Engineer: The target is an antibiotic biosynthesis monooxygenase from Devosia sp.: MSLEPVTIIARIAPKAGRTSQLREVLVAMVAPTNREAGCVVYNLHEHPGEDGPTYSFYEVWLSQAALDEHMKTAHVQGFIDRLEELVEGEIEIERIRLLNDN

The starting minibinder is: ESRMDRMRKQLKDLFIEYFNQGVSPEDILEEAISEINDDYGLTDEEIEELKEFFNIVAKFKESMQ

Predicted structure:
């Protein structure tokens, strides 16, 4: 029985005046997320632009169950509690699939 | 935290260490399984589970090179 990894891109835009606070919160999630046993990849990116930076995560989870456990962690729940304060609109999430044939 | 969870974390750490040194994924797997076996005493089933996990890690980490 093989695992079915879940790959997602999450895009996050800061509310006006909240960029540095959002960046700090997002950076703080990287180390604890990478310590999760089901985390394969968790990379945070800053996307510069004329209207200020936005952010994205490239994430690979061992399985859907691993992603579900990630959503329950204190570090994610802490970020969720601050979404209305820090994030403009909603987090955009896309499920994607790696086509490289390694 | 389960026994498999601890072994998977160790395997990720070993992969990152050796991969950053330029070691091929094939050689990393052999060395990492040997080290984890020394620590835990792996069953055949555990070896296969770790290999499946390793293949996923290697696939995605290599795709970012």
């Amino acid at each position: 029985m093989s695992l079915e990894p879940v790959t997602i891109i999450a895009r996050i835009a800061p509310k006006a005046g909240r960029t540095s606070q959002l960046r700090e919160v997002l950076v703080a999630m990287v180390a604890p997320t990478n310590r999760e046993a089901g985390c394969v990849v968790y990379n945070l990116h800053e996307h510069p632009g004329e209207d200020g930076p936005t952010y994205s995560f490239y994430e690979v989870w061992l399985s859907q169950a691993a992603l579900d456990e990630h959503m329950k962690t204190a570090h994610v729940q802490g970020f969720i509690d601050r979404l209305e304060e820090l994030v403009e609109g909603e987090i955009e999430i896309e499920r994607i699939r790696l086509l490289n044939d390694n | 935290e389960s026994r498999m969870d601890r072994m998977r974390k160790q395997l990720k750490d070993l992969f990152i260490e050796y991969f950053n040194q330029g070691v091929s994924p094939e050689d990393i797997l052999e060395e990492a399984i040997s080290e984890i076996n020394d620590d835990y005493g792996l069953t055949d089933e555990e070896i296969e589970e770790l290999k499946e996990f390793f293949n996923i890690v290697a696939k995605f980490k290599e795709s970012m090179q």

Analyst: All structures and outcomes here are computed, and none is a measurement.

Engineer: The first candidate is E62→D, in the binder's third helix, where the glutamate grazes target N102. What happens?

Analyst: Predicted binding is much stronger, making this the running best. D62 has no lasting contact, but binder S63 trades target L98 for V41 and a hydrogen bond to N43, while binder K12 settles against V40. The shorter side chain may help indirectly, by letting the helix reseat.

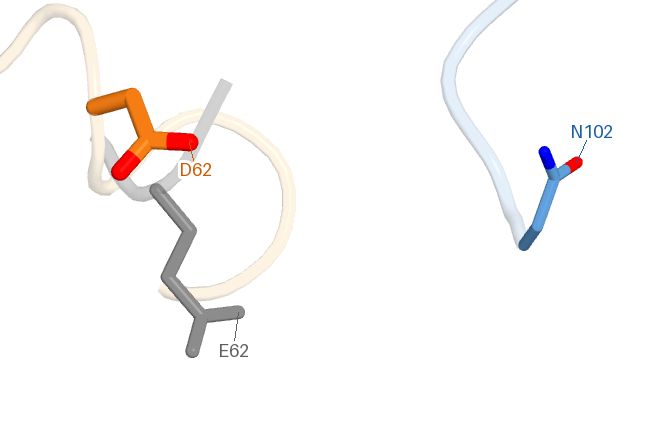
E62→D beside target N102, with the old side chain gray, the new one orange and target residues blue. Throughout, dashed lines are the polar contacts of just the one model drawn; the description keeps to bonds found in a majority of the models.

Engineer: What about M64→Q? That methionine rests against target V40.

Analyst: Computed binding goes down sharply. The binder shifts, Q64 only skims target V41, N43 and Y58, and S63 loses its new contacts. A polar amide probably suits this valine-lined patch poorly.

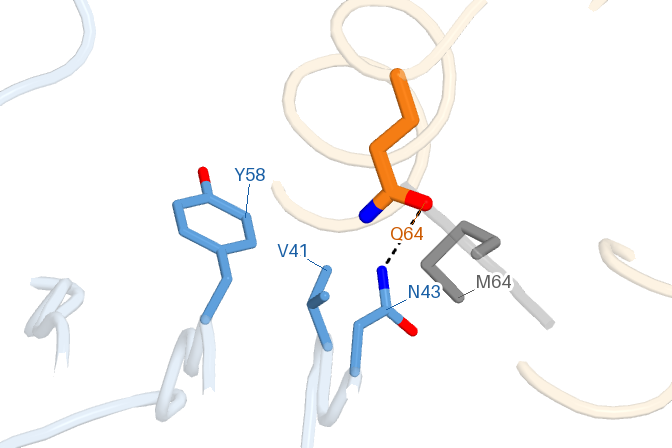
M64→Q with target V41, N43 and Y58, the old binder overlaid on the new pose.

Engineer: And I56→W/F60→M/S63→M? On the target, I56 contacts L3, P5 and V40; F60 contacts V40, V60 and L98; and S63 meets V41, Y58 and N43.

Analyst: This is predicted to destabilize the complex severely, with no reliable binding arrangement. Tryptophan may crowd the hydrophobic center while methionine fills the ring's space poorly, but no single substitution can be blamed.

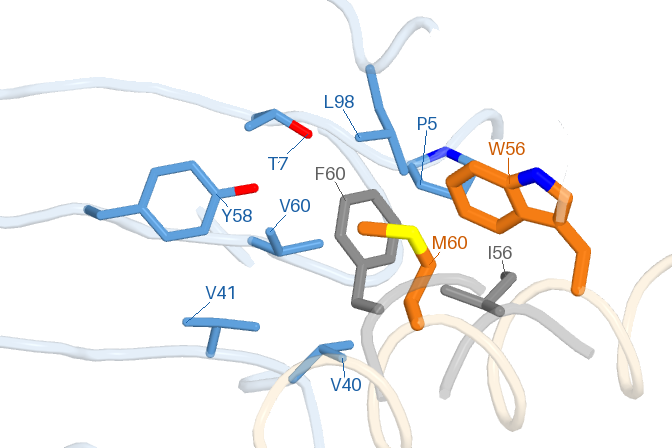
I56→W and F60→M among target P5, V40, V60 and L98.

Engineer: Back at the methionine against target V40, how does M64→L fare?

Analyst: It is expected to enhance affinity and becomes the running best. L64 lightly touches target V40 and V41, and binder I56 now reaches target L62. Unlike glutamine, leucine keeps the position nonpolar, and it favors helices, which may explain the gain.

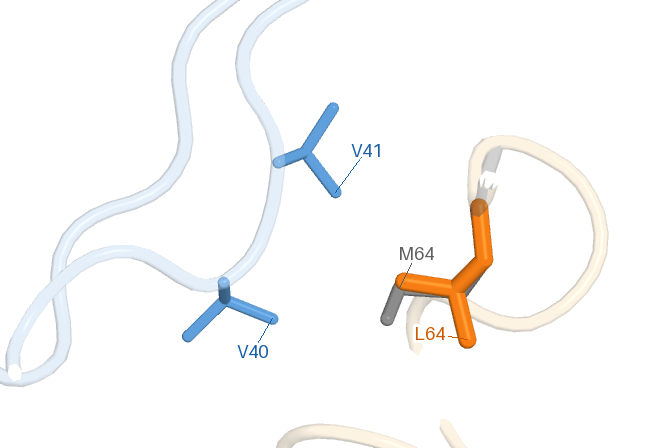
M64→L beside target V40 and V41.

Engineer: Next is K12→V/F53→M/F60→M. K12, in the first helix, hydrogen-bonds to the backbone of target C39 and V40. F53 lies against target L62, and F60 against target V60 and L98.

Analyst: Predicted binding is far weaker, and the binder's placement becomes uncertain. Valine's side chain cannot donate hydrogen bonds, and two aromatic rings disappear. Any of these losses could matter.

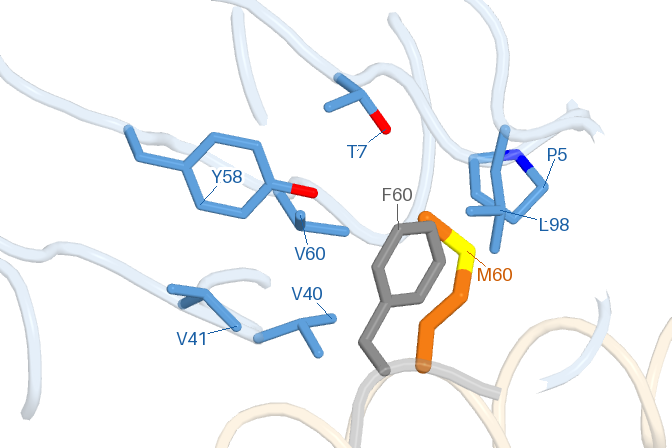
F60→M among target P5, V40, V60 and L98.

Engineer: What does K59→R do? The lysine leans on target L98, and its backbone hydrogen-bonds to N102.

Analyst: Computed binding is essentially unchanged, so the lysine stays. Arginine still leans on L98 and hydrogen-bonds to its backbone, but the N102 bond goes, as does binder I56's contact with target L62. The changes may cancel.

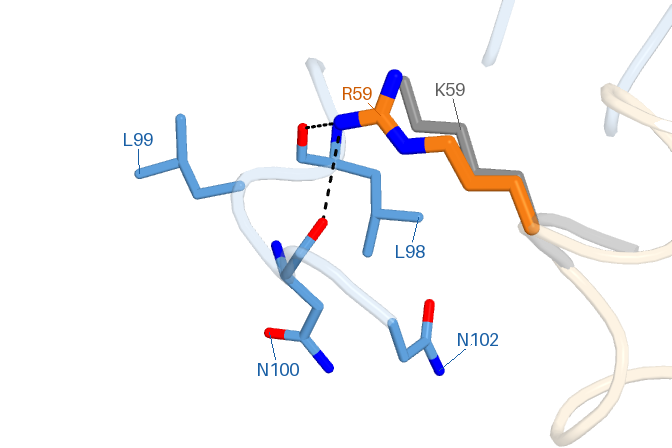
K59→R near target L98, N100 and N102.

Engineer: How about E52→L/K59→Q/K61→S? E52 sits against target S2 and L3, hydrogen-bonding to L3's backbone. K59 meets target L98 and N102, and K61 brushes N102.

Analyst: The set is predicted to impair binding greatly. L52 hardly reaches L3, Q59 keeps only L98, and S61 has no steady partner. Binder Q65 also loses its bond to target N43. Lost hydrogen bonds are a plausible cause, though the substitutions can't be separated.

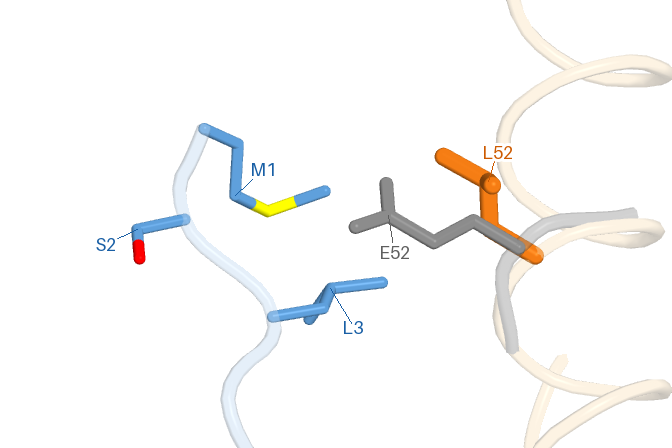
E52→L beside target M1, S2 and L3.

Engineer: Suppose we apply D62→E, where the aspartate has no persistent target contact?

Analyst: That is expected to reduce affinity. Glutamate makes no persistent contact either, so the contacts offer no explanation, but the result agrees with the earlier preference for aspartate.

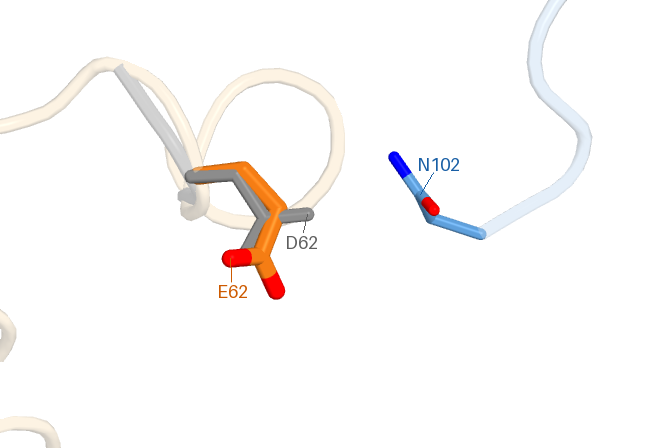
D62→E near target N102.

Engineer: And K9→W/E52→G/F60→I? K9 touches target A37 and hydrogen-bonds to R35's backbone, E52 holds target S2 and L3, and F60 covers target V60 and L98.

Analyst: Computed binding drops steeply, leaving no dependable pose. The set removes two hydrogen-bonding side chains and a ring, and glycine tends to loosen helices, so several causes are possible.

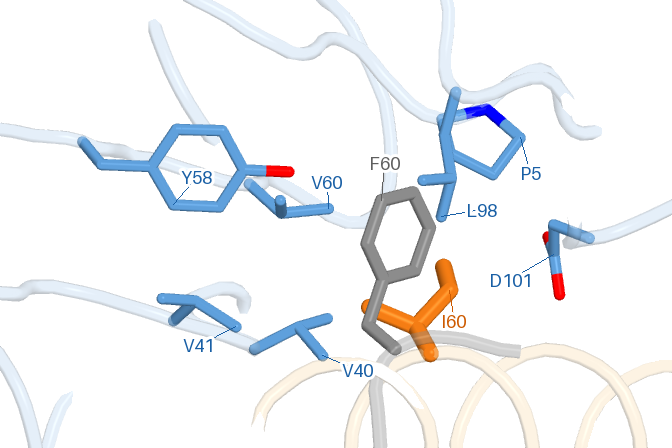
F60→I among target P5, V40, V60 and L98.

Engineer: What of I56→V/K61→I/S63→E? I56 nestles among target L3, P5, V40 and L62, K61 skims N102, and S63 contacts V41, Y58 and N43.

Analyst: Predicted binding is much weaker, again without a trustworthy pose. Valine may underfill the hydrophobic patch, or glutamate may put a charge against target V41. Their individual effects are unknown.

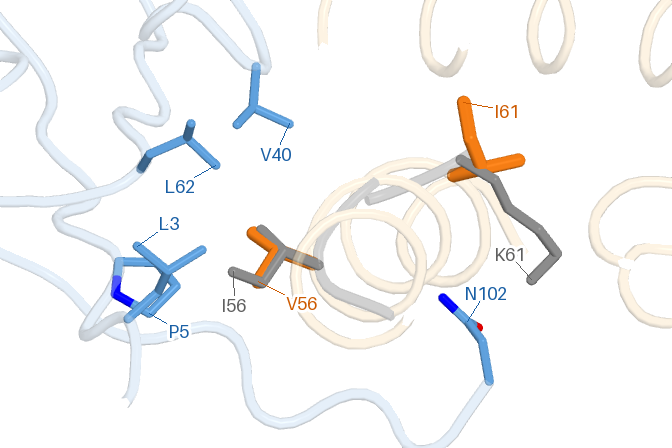
I56→V and K61→I overlaid on the earlier pose, with target L3, P5, V40, L62 and N102.

Engineer: Then E52→F/K61→Q/Q65→V? E52 bonds to target L3's backbone, K61 grazes N102, and Q65, at the binder's tip, hydrogen-bonds to target N43.

Analyst: This is predicted to destabilize the complex. F52 just brushes target L3 and L62, Q61 has no stable contact, and V65 scarcely touches N43. Binder I56 also loses target L3 and L62. The nonpolar replacements seem not to repay the hydrogen bonds they remove.

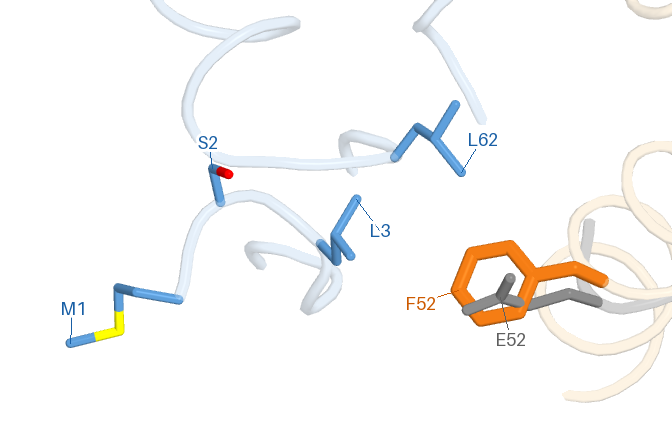
E52→F near target S2, L3 and L62.

Engineer: What about K61→Y alone, replacing that faint contact with target N102?

Analyst: It is expected to reduce affinity substantially. Tyrosine does lie against target V41 and hydrogen-bond to V40's backbone, but the binder shifts. Its K9 and K12 lose their bonds to target R35 and V40, and I56 leaves target L62. The new contacts may cost more than they bring.

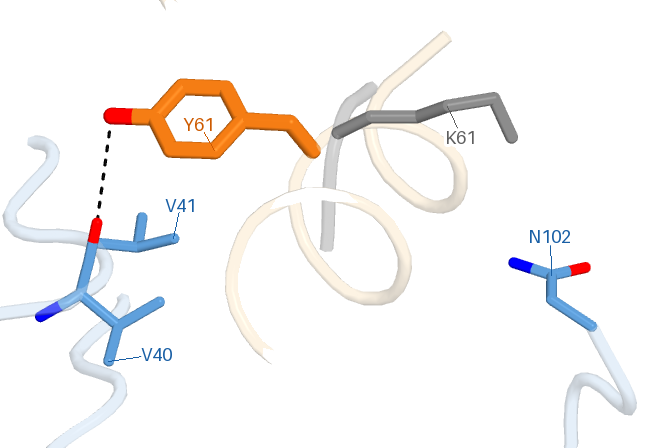
K61→Y with target V40, V41 and N102.

Engineer: And K12→Y, at the lysine bonded to the backbone of target C39 and V40?

Analyst: Computed binding falls a long way, and no convincing pose emerges. Lysine's flexible chain and amino group can probably reach several backbone carbonyls at once, which a rigid ring cannot.

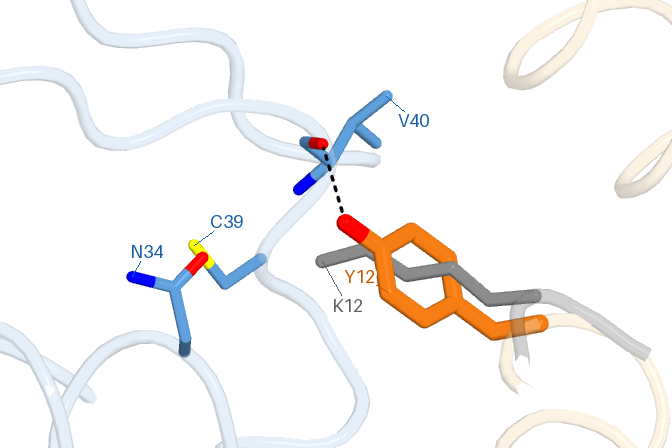
K12→Y near target N34, C39 and V40.

Engineer: How does K61→A fare, trimming the side chain that skims target N102?

Analyst: It is predicted to impair binding markedly. Alanine makes no steady contact, and losing so faint a touch doesn't explain an effect this large.

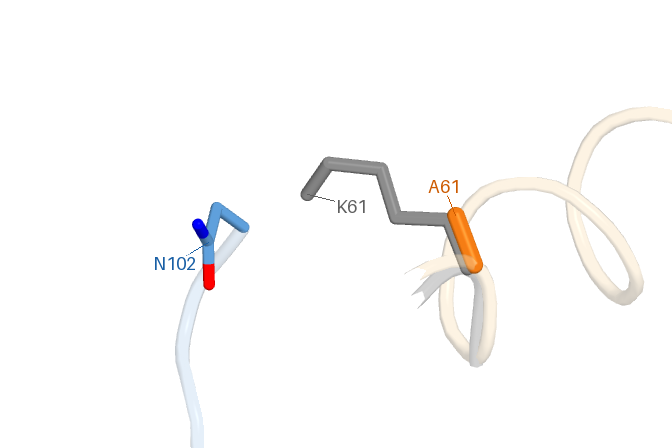
K61→A near target N102.

Engineer: What about F53→W, at the ring resting on target L62?

Analyst: Predicted binding is far weaker, with the binder's position unresolved. Tryptophan is also aromatic, so its extra bulk is the likelier problem.

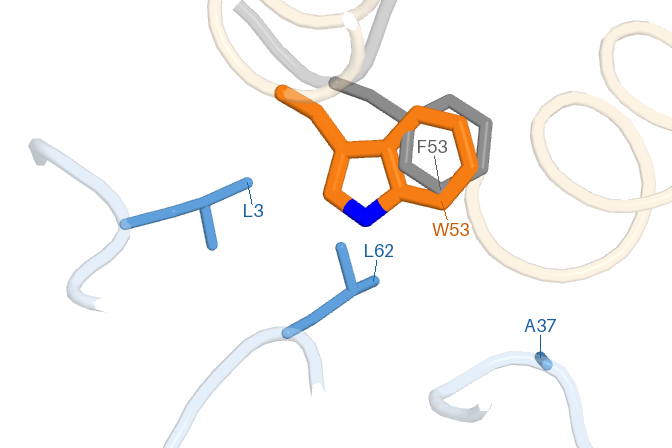
F53→W overlaid on the earlier pose, with target L3, A37 and L62.

Engineer: And D5→S? This first-helix aspartate sits against target A37.

Analyst: Computed binding goes down heavily. Serine only just reaches A37. Shorter reach or lost charge may contribute, but the contacts explain little.

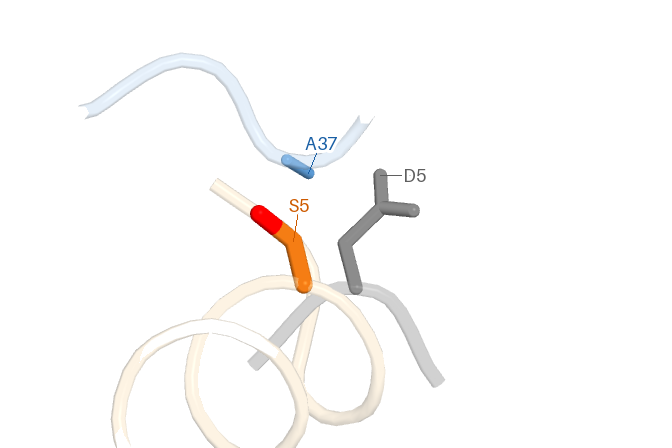
D5→S beside target A37.

Engineer: What happens with K59→R/K61→Y/D62→E? K59 meets target L98 and N102, K61 brushes N102, and D62 has no steady partner.

Analyst: The combination is predicted to improve binding and becomes the running best. R59 hydrogen-bonds to the backbone of target L98 and N100 and lies against L98 and N102. Y61 engages target V40 and V41, while E62 stays free. Binder K12 trades its V40 hydrogen bond for bonds to target N34, and F60 gains target P5. None of the three helped alone, so they appear to cooperate, perhaps with arginine steadying a pose that accommodates tyrosine.

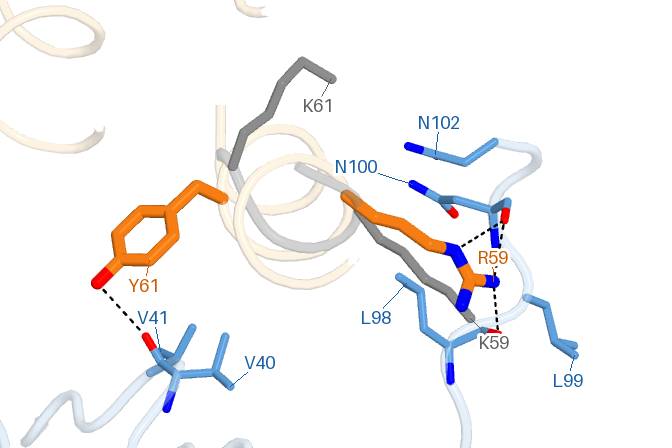
K59→R and K61→Y with target V40, V41, L98, N100 and N102.

Engineer: Which design is best overall?

Analyst: That last candidate. It differs from the start by K59→R/K61→Y/M64→L, and its predicted binding is far stronger, with a confidently modelled interface. Its sequence is: ESRMDRMRKQLKDLFIEYFNQGVSPEDILEEAISEINDDYGLTDEEIEELKEFFNIVARFYESLQ

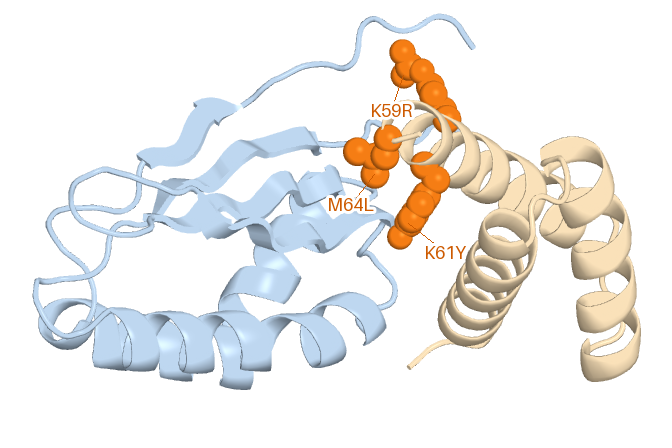
The final complex, with the target pale blue, the binder pale orange and side chains that differ from the start as orange spheres.

Engineer: So what does this target want from a binder?

Analyst: The predictions favor a hydrophobic face on the third helix: binder F53 on target L62, I56 on L3, P5 and V40, F60 on P5, V60 and L98, and L64 by V41 and Y58. Around it, they favor side chains that hydrogen-bond to the target's backbone: binder K12 to N34 and C39, E52 to L3, R59 to L98 and N100, and Y61 to V40. In the first helix, binder D5 and K9 rest on target A37, and R8 on target L62. The case for keeping K9, E52, I56 and F60 rests on their contacts and on combined substitutions only.

The predictions disfavor extra bulk at binder position 53, a ring at 12, serine at 5, alanine at 61 and a polar amide at 64. Tyrosine at 61 is favored only alongside R59 and E62, so substitutions near this helix's end are best judged together.